# Side-chain edits in a minibinder against a Ruminococcus DUF2262 protein

The starting design is a helical, 68-residue minibinder that lays its first two helices across the acidic strands and loops of a DUF2262 domain-containing protein from Ruminococcus. Every structure and binding effect described here is computed, not measured.

Target: MSLFGKLFGKKEKPEKPVDPHVDTPWGPLYFNGIKYNTYEYEGMVDWYDDIDDPCDITIECDVDGVDDITRGLEKFMYIMEHKADIDYQVKMVALDKFADSDGMVMSEKQRMPMSKELFLESMPIICITIMRDGSIDFHIYYNDIFDVENIDVIYTDKGTFEVSFEKFEY

Starting design: DDEQEYYFRRFRRFARMFYRLRRKNRDGDDERYRDRLDHLERLLRYYARLYFGVDDDEEFERLLRRFE

A model of the two together, with the target as the first chain:
């Protein structure tokens, strides 16, 4: 009986998964598993300094070929330290894709022009993903402003911006 | 393949956001997140079709609950 109990307790003393995390000046990022040879760390940050409306952050890391979290953390630190400028640049890239020659955007919901200022106010970034290839995906929320359903602005590892968007067919 | 991996990662990412924001909306008794939750649900349905082959509302609801 005592040997039986010791064998179970000693050998099978469970190491429960601890949610590993990385501390940052803007809060912890928590490990969220492996799929398709990718680690993910996730958290929330105050991108707009609004505690009631945080932005979702994900850092993807390759298991096999890249310094895991270090490169993603450097990019995360950079974007957080320059968030106001980056927010503006990202939104201006999106605006340039949808604006006419006068810088006006036709609101799908209202079928009216939308000023640059209203556009910038109406398009919060709600999710930022630092991807395993080093690019950064800024996912933009919009509440039926455009004739598209999915707007992402990608900052590539080469320092260029790309806009990804789709119109969903319902 | 790489396309399927992308669809799955997008679905999982938006599902986590959806449930986090949904909990916040319930606790706050606040309508401020309604439009954002509707947006996330549209994205989730889109990627559910592409990765899981799910088009049916009941199947989608069951699928999404698995990510809560």
């Amino acid at each position: 009986m005592s040997l039986f109990g010791k064998l179970f307790g000693k050998k099978e003393k469970p190491e429960k998964p601890v949610d590993p995390h990385v501390d940052t000046p803007w809060g912890p990022l928590y490990f969220n598993g492996i799929k398709y040879n990718t680690y993910e760390y996730e958290g929330m940050v105050d991108w707009y300094d609004d505690i009631d409306d945080p932005c979702d952050i994900t850092i993807e890391c390759d298991v096999d070929g890249v310094d895991d979290i270090t490169r993603g953390l450097e990019k995360f630190m950079y974007i957080m330290e320059h968030k106001a400028d980056i927010d503006y640049q990202v939104k201006m890239v999106a605006l340039d894709k949808f604006a006419d020659s006068d810088g006006m955007v036709m609101s799908e919901k209202q079928r009216m022009p939308m000023s640059k200022e209203l556009f910038l106010e109406s398009m919060p970034i709600i999710c930022i993903t630092i991807m395993r290839d080093g690019s950064i995906d800024f996912h933009i929320y919009y509440n039926d402003i455009f004739d598209v359903e999915n707007i992402d602005v990608i900052y590539t590892d080469k320092g260029t911006f790309e806009v990804s968007f789709e119109k969903f067919e319902y | 393949d790489d396309e399927q991996e992308y669809y799955f990662r997008r679905f999982r990412r938006f599902a986590r956001m959806f449930y986090r924001l949904r909990r916040k909306n319930r606790d706050g008794d606040d309508e401020r997140y309604r439009d954002r939750l509707d947006h996330l649900e549209r994205l989730l349905r889109y990627y559910a079709r592409l990765y899981f082959g799910v088009d049916d509302d009941e199947e989608f609801e069951r699928l999404l609950r698995r990510f809560e």

From helix 1, Arg9, Arg10, Arg12, Arg13, Arg16 and Arg20 pair with target carboxylates, while Met17 rests against target Asp56, Ile126 and Cys127. Helix 2 covers target His139, Tyr141 and Phe168. Each variant is built on the current lead, initially this design, and compared with it.

## E5A, R20H, D35N and Y47F

Together, these edits are predicted to weaken binding. In the lead, binder Glu5 pairs with target Arg132, Arg20 with target Glu42 and Asp56, and Tyr47 hydrogen-bonds to target Asn150; binder Asp35 is marginal. The edits remove charges and a hydroxyl, but the variant cannot be placed reliably, so the cause is unresolved.

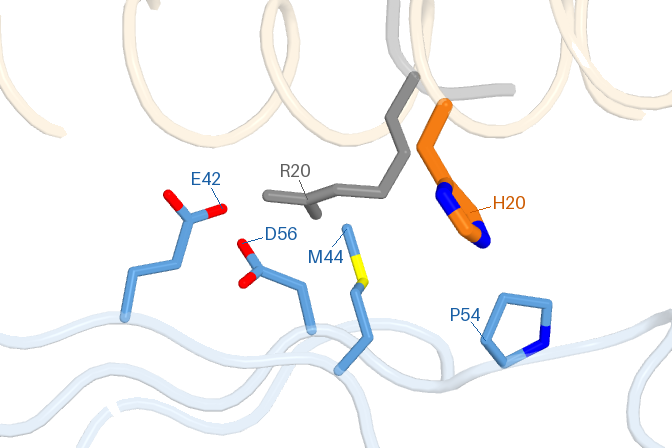
R20H near target Glu42, Met44, Pro54 and Asp56, with the old side chain gray, the new one orange and target residues blue. Throughout, dashed lines are the polar contacts of just the one model drawn; only those that persist from model to model count as bonds in the text.

## R10F

Following R10F, predicted binding is greatly reduced. Binder Arg10 forms salt bridges with target Asp137 and Asp152 and a hydrogen bond with Asn150. Phenylalanine can do neither, which probably explains why no dependable pose emerges.

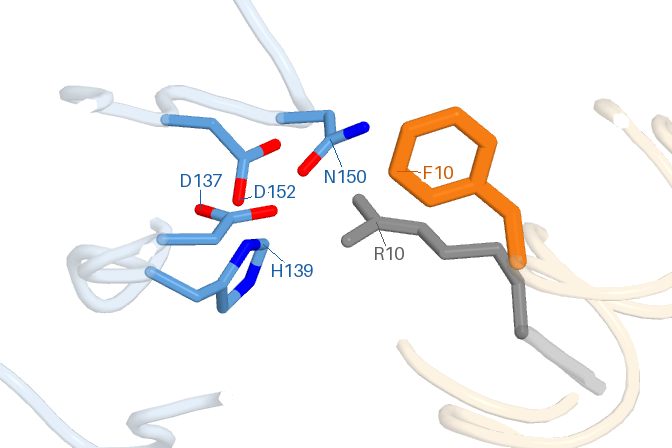
R10F near target Asp137, His139, Asn150 and Asp152.

## H39Y

H39Y is likely an improvement. Like the histidine, binder Tyr39 hydrogen-bonds to target His139 and packs against Tyr141. The larger ring may fit better, although the contacts show no clear gain. This variant becomes the current lead.

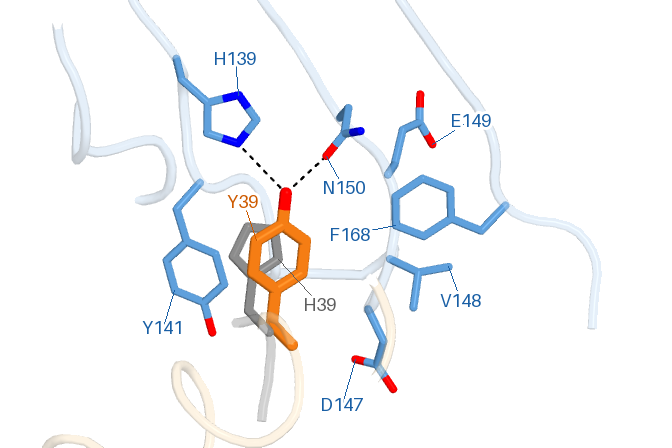
H39Y near target His139, Tyr141 and Asn150.

## D2W, R9H, F14K and Y39M

With these edits, the binder is expected to bind far worse. Binder Asp2 has no stable partner, but the other edits replace Arg9, which pairs with target Glu60, and the rings of Phe14 and Tyr39, which meet target His139. The variant has no trustworthy pose, and no single edit can be blamed.

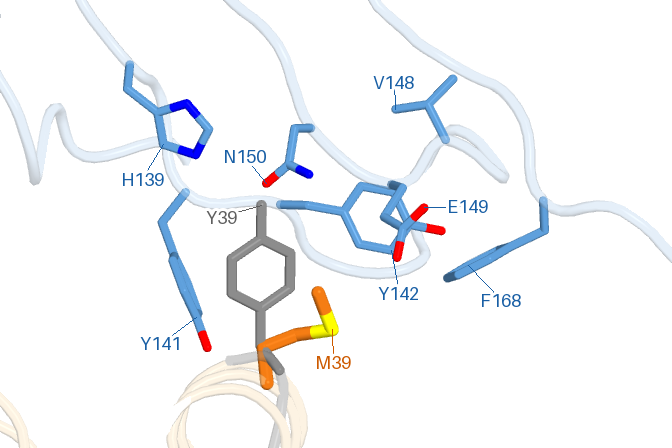
Y39M near target His139, Tyr141 and Tyr142.

## E68R

E68R leaves predicted binding essentially unchanged. Neither side chain at the binder's C-terminus holds a lasting target contact, so the charge reversal appears to matter little. The edit is not kept.

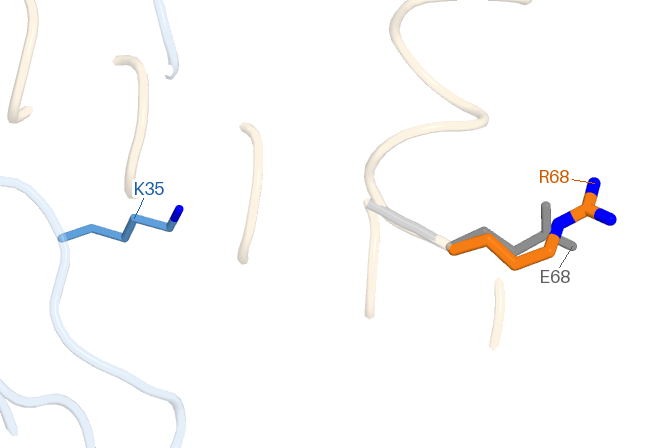
E68R shown with target Lys35.

## R36Y

After R36Y, modelled binding is reduced. Binder Arg36 pairs with target Asp53 and lies against Tyr141. The neutral, rigid tyrosine only grazes them, apparently replacing neither interaction.

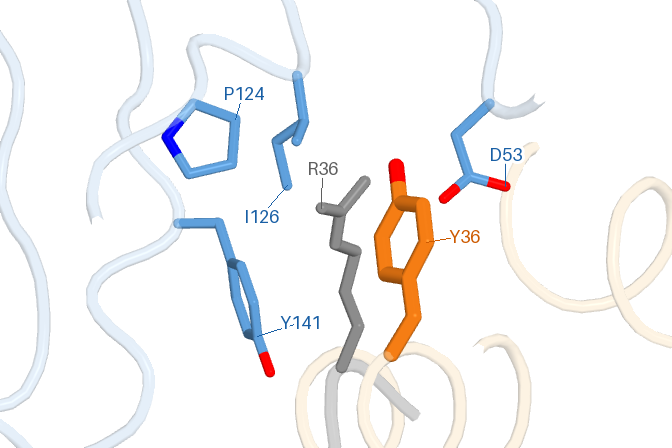
R36Y near target Asp53, Ile126 and Tyr141.

## R36I

R36I is likely a setback. Binder Ile36 retains the packing against target Tyr141 but cannot pair with Asp53. In this lead, nonpolar contact alone seems insufficient to make up for the salt bridge.

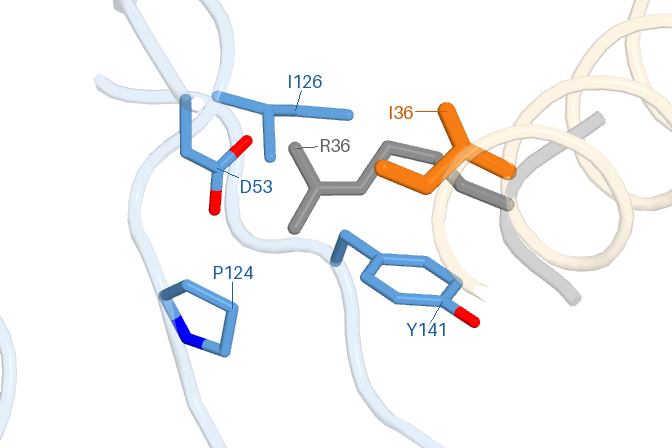
R36I near target Asp53, Ile126 and Tyr141.

## Y46H

With Y46H, the binder is predicted to bind better. Binder His46 packs against target Phe168, as the tyrosine does. Elsewhere, binder Arg9 gains a salt bridge to target Glu40, and Tyr39 a hydrogen bond to the target's Ile140 backbone, so the benefit may be indirect. The edit joins H39Y in the current lead.

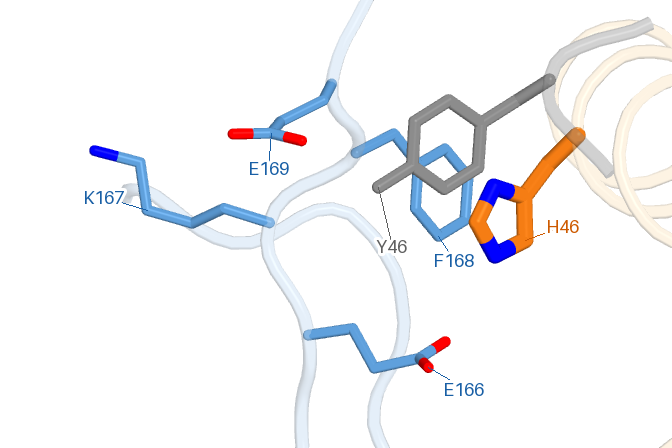
Y46H near target Glu166, Phe168 and Glu169.

## R13Q, M17A, R36I and Y39H

This combination sharply weakens predicted binding. Binder Gln13 hydrogen-bonds to target Thr129 but gives up the arginine's salt bridges to Glu40 and Glu60. Ala17 scarcely reaches the target patch that methionine covers, Ile36 loses target Asp53, and His39 lacks the bond to the target's Ile140 backbone. These losses may add up, but their shares are unknown.

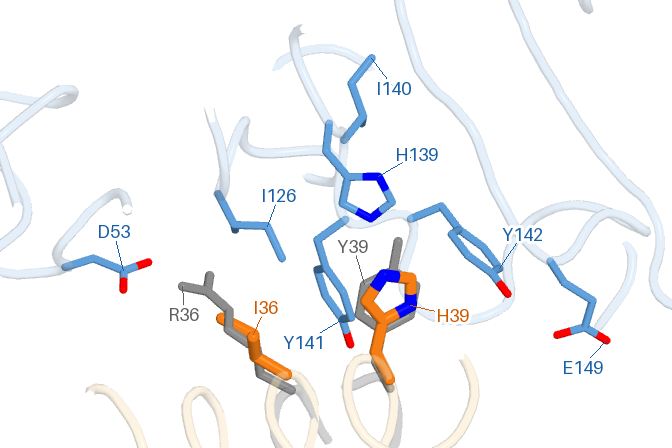
Y39H and R36I near target Asp53, His139, Ile140 and Tyr141.

## R13H, R20N, K24F and R42E

Following these edits, computed binding is much reduced. Binder His13 and Asn20 lose the arginines' pairing with target Glu40, Glu60 and Asp56. Phe24 drops the hydrogen bond to the target's Asp52 backbone, and Glu42 puts a negative charge beside target Glu149. Removing so much positive charge plausibly suits this acidic surface poorly.

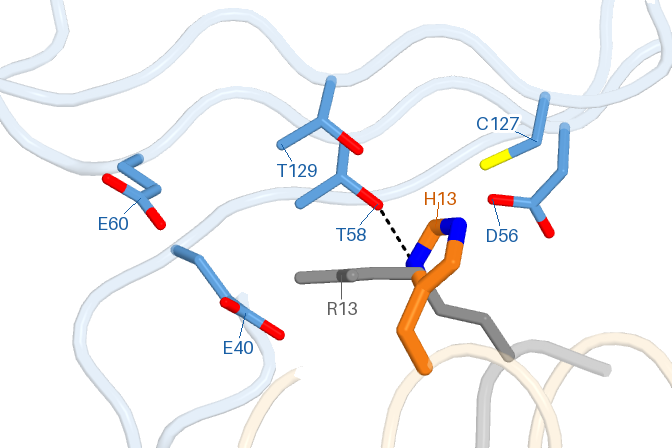
R13H near target Glu40, Thr58, Glu60 and Cys127.

## R36I with His46 present

On this lead, R36I is again likely a setback. Binder Ile36 packs against target Ile126 and Tyr141, and binder Arg32 takes over the pairing with target Asp53. However, the Arg9 and Tyr39 contacts that arrived with Y46H disappear, which may contribute.

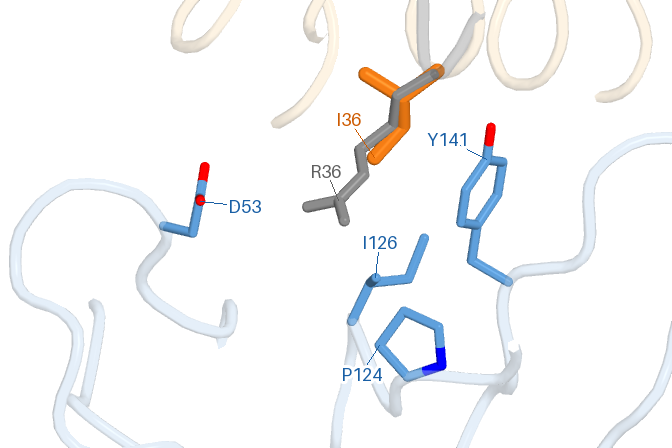
R36I beside target Asp53, Pro124, Ile126 and Tyr141.

## R20H

With R20H alone, the binder is expected to bind far worse. Binder Arg20 rests on target Met44 and pairs with Asp56, whereas the shorter, largely neutral histidine meets Ile126. The pose shifts, and binder Met17 and Lys24 lose contacts, suggesting that the long arginine helps seat this end of helix 1.

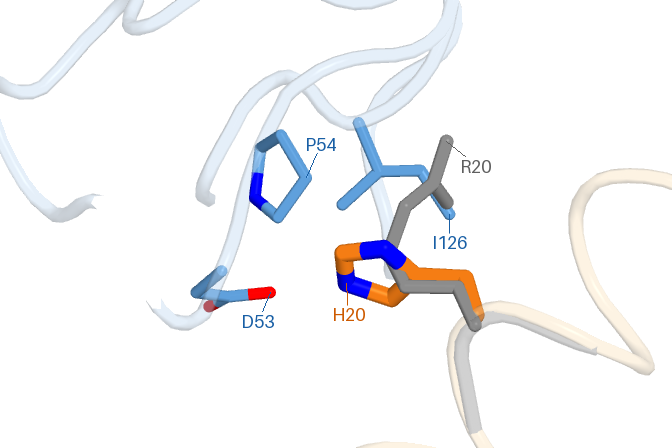
R20H near target Asp53, Pro54 and Ile126, with the old binder laid onto the new pose.

## R13Q, M17L, R36I and L43H

These edits together strengthen predicted binding. In a shifted pose, binder Gln13 trades salt bridges for hydrogen bonds to target Asp56, Thr58 and Thr129. Leu17 spreads over target Met44, Pro54, Asp56 and Ile126, while Ile36 stays on target Tyr141. Binder His43 keeps the packing against target Phe168 and adds hydrogen bonds to Asn150 and the Glu149 backbone. Binder Arg20 lets go of target Asp56.

R13Q and R36I also occur in an unfavorable combination above, so their value appears to depend on the surrounding residues. No edit can be credited alone, and all four pass into the current lead.

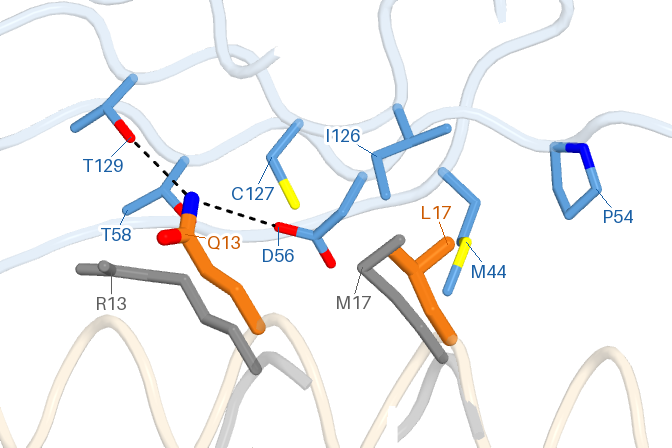
R13Q and M17L near target Met44, Pro54, Asp56, Thr58 and Thr129.

## L17V

Following L17V, predicted binding is about the same. Binder Val17 still packs against target Asp56 but loses Met44, Pro54 and Ile126, suggesting that leucine's extra reach is dispensable here. The lead keeps Leu17.

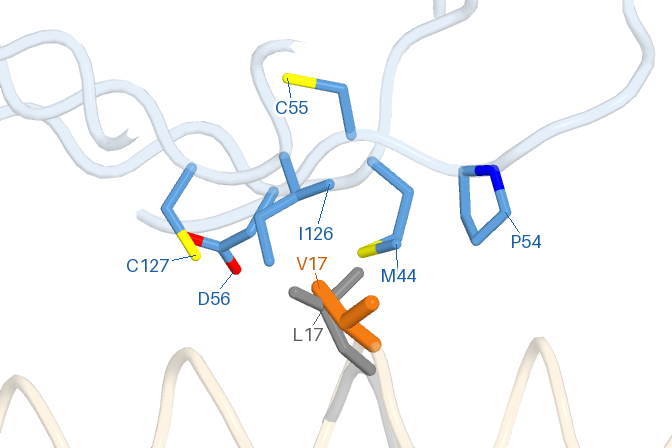
L17V near target Met44, Pro54, Asp56 and Ile126.

## Q13L, L40M, H46M and R66F

This set is likely a major setback. The binder adopts a different pose, with Leu13 against target His139 and Met40, previously a peripheral leucine, against target Phe168. Binder Met46 loses the histidine's contacts with target Glu166 and Phe168, and position 66 stays clear of the target. Losing the hydrogen bonds of binder Gln13 and His46 may unseat the helices.

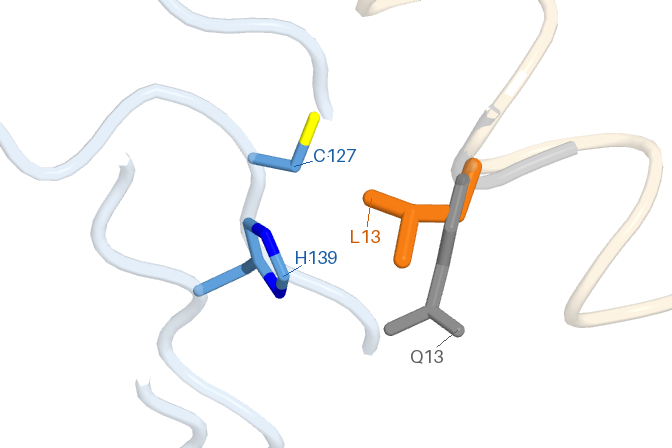
Q13L near target Cys127 and His139, with the old binder laid onto the new pose.

## Q13R, R23D, H43L and H46Y

With these edits, the binder ends up binding far worse in the model. Binder Arg13 regains target Glu40 and Glu60 but forfeits glutamine's hydrogen bonds. Leu43 and Tyr46 still touch target Phe168, without the histidines' bonds to Glu149, Asn150 and Glu166. Binder position 23 has no steady contact either way. Restored salt bridges seem not to offset the combined changes.

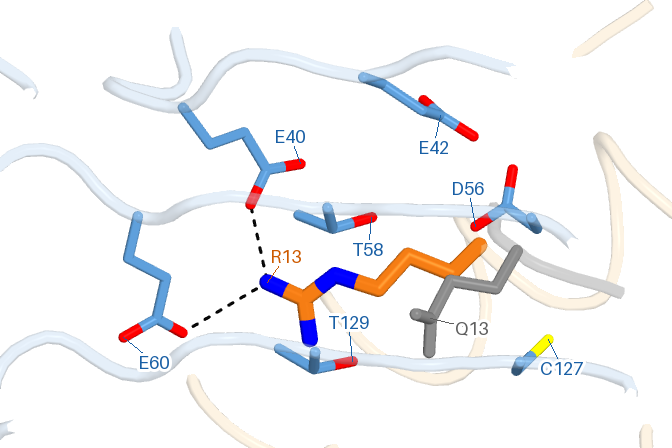
Q13R near target Glu40, Asp56, Thr58, Glu60 and Thr129.

## R32Y

R32Y leaves predicted binding much as it is. Binder Arg32 pairs with target Asp52, while tyrosine merely brushes Asp53, Pro124 and Tyr141. That salt bridge appears expendable, though new packing of binder Arg49 against target Tyr170 may compensate. The edit is not kept.

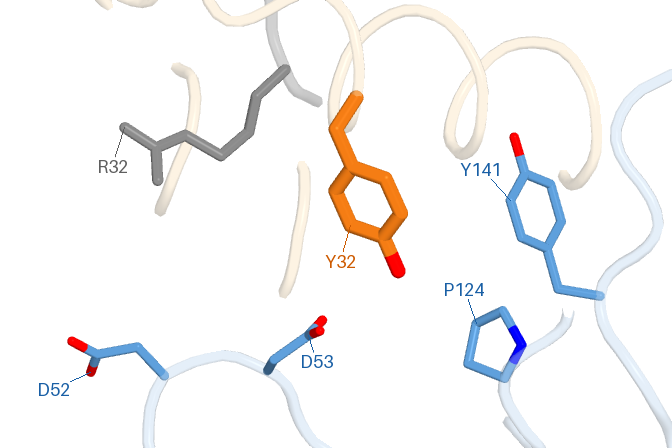
R32Y near target Asp52, Asp53, Pro124 and Tyr141.

## R10K, R12L, K24R and H46Y

Following these edits, modelled binding is reduced. Binder Lys10 keeps target Asp152 but loses Asp137 and His139. Leu12 stays on target Tyr36 without the salt bridge to Glu40, and Tyr46 lacks the hydrogen bond to target Glu166. Binder Arg24 adds contact with target Asp52, apparently too little to compensate.

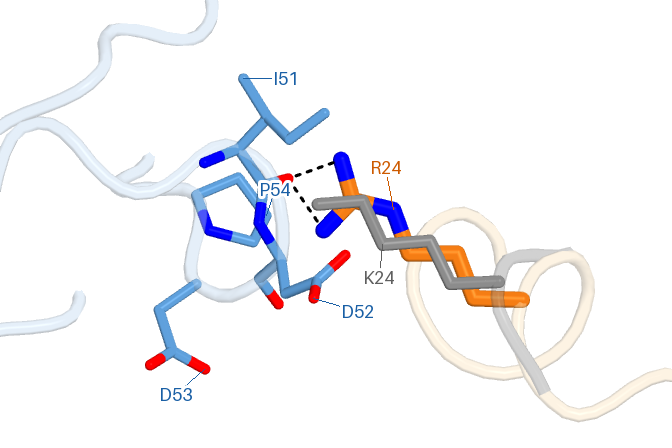
K24R near target Ile51, Asp52, Asp53 and Pro54.

## The resulting design

The best design overall carries R13Q, M17L, R36I, H39Y, L43H and Y46H. It is predicted to bind far better than the starting design, with a confidently modelled interface.

Final design: DDEQEYYFRRFRQFARLFYRLRRKNRDGDDERYRDILDYLERHLRHYARLYFGVDDDEEFERLLRRFE

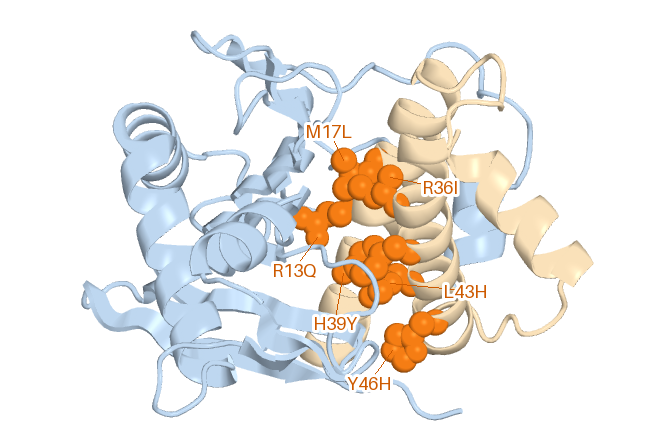
The final complex, with the target pale blue, the binder pale orange and side chains that differ from the start as orange spheres.

## What the target asks of a binder

On helix 1, the predictions favor arginine at position 10, facing target Asp137 and Asp152, and at position 20, which finally rests on target Pro54. Arg9, Arg12 and Arg16 supply further pairing with target acids, though none is tested alone. In the final pose, position 13 suits a glutamine that hydrogen-bonds to target Asp56, Thr58 and Thr129, and position 17 accepts leucine or valine.

On helix 2, they favor rings that can also hydrogen-bond: Tyr39 against target His139 and Tyr141, and histidines at 43 and 46 around target Phe168. The support for Gln13 and His43 comes only from combined edits. Binder positions 32 and 68 tolerate the changes tried.

The predictions argue against phenylalanine at binder position 10, histidine at 20, and replacing Arg36 on its own, since Ile36 fares well only alongside other edits. They also disfavor combinations that strip charges or hydrogen bonds from the interface without supplying new ones.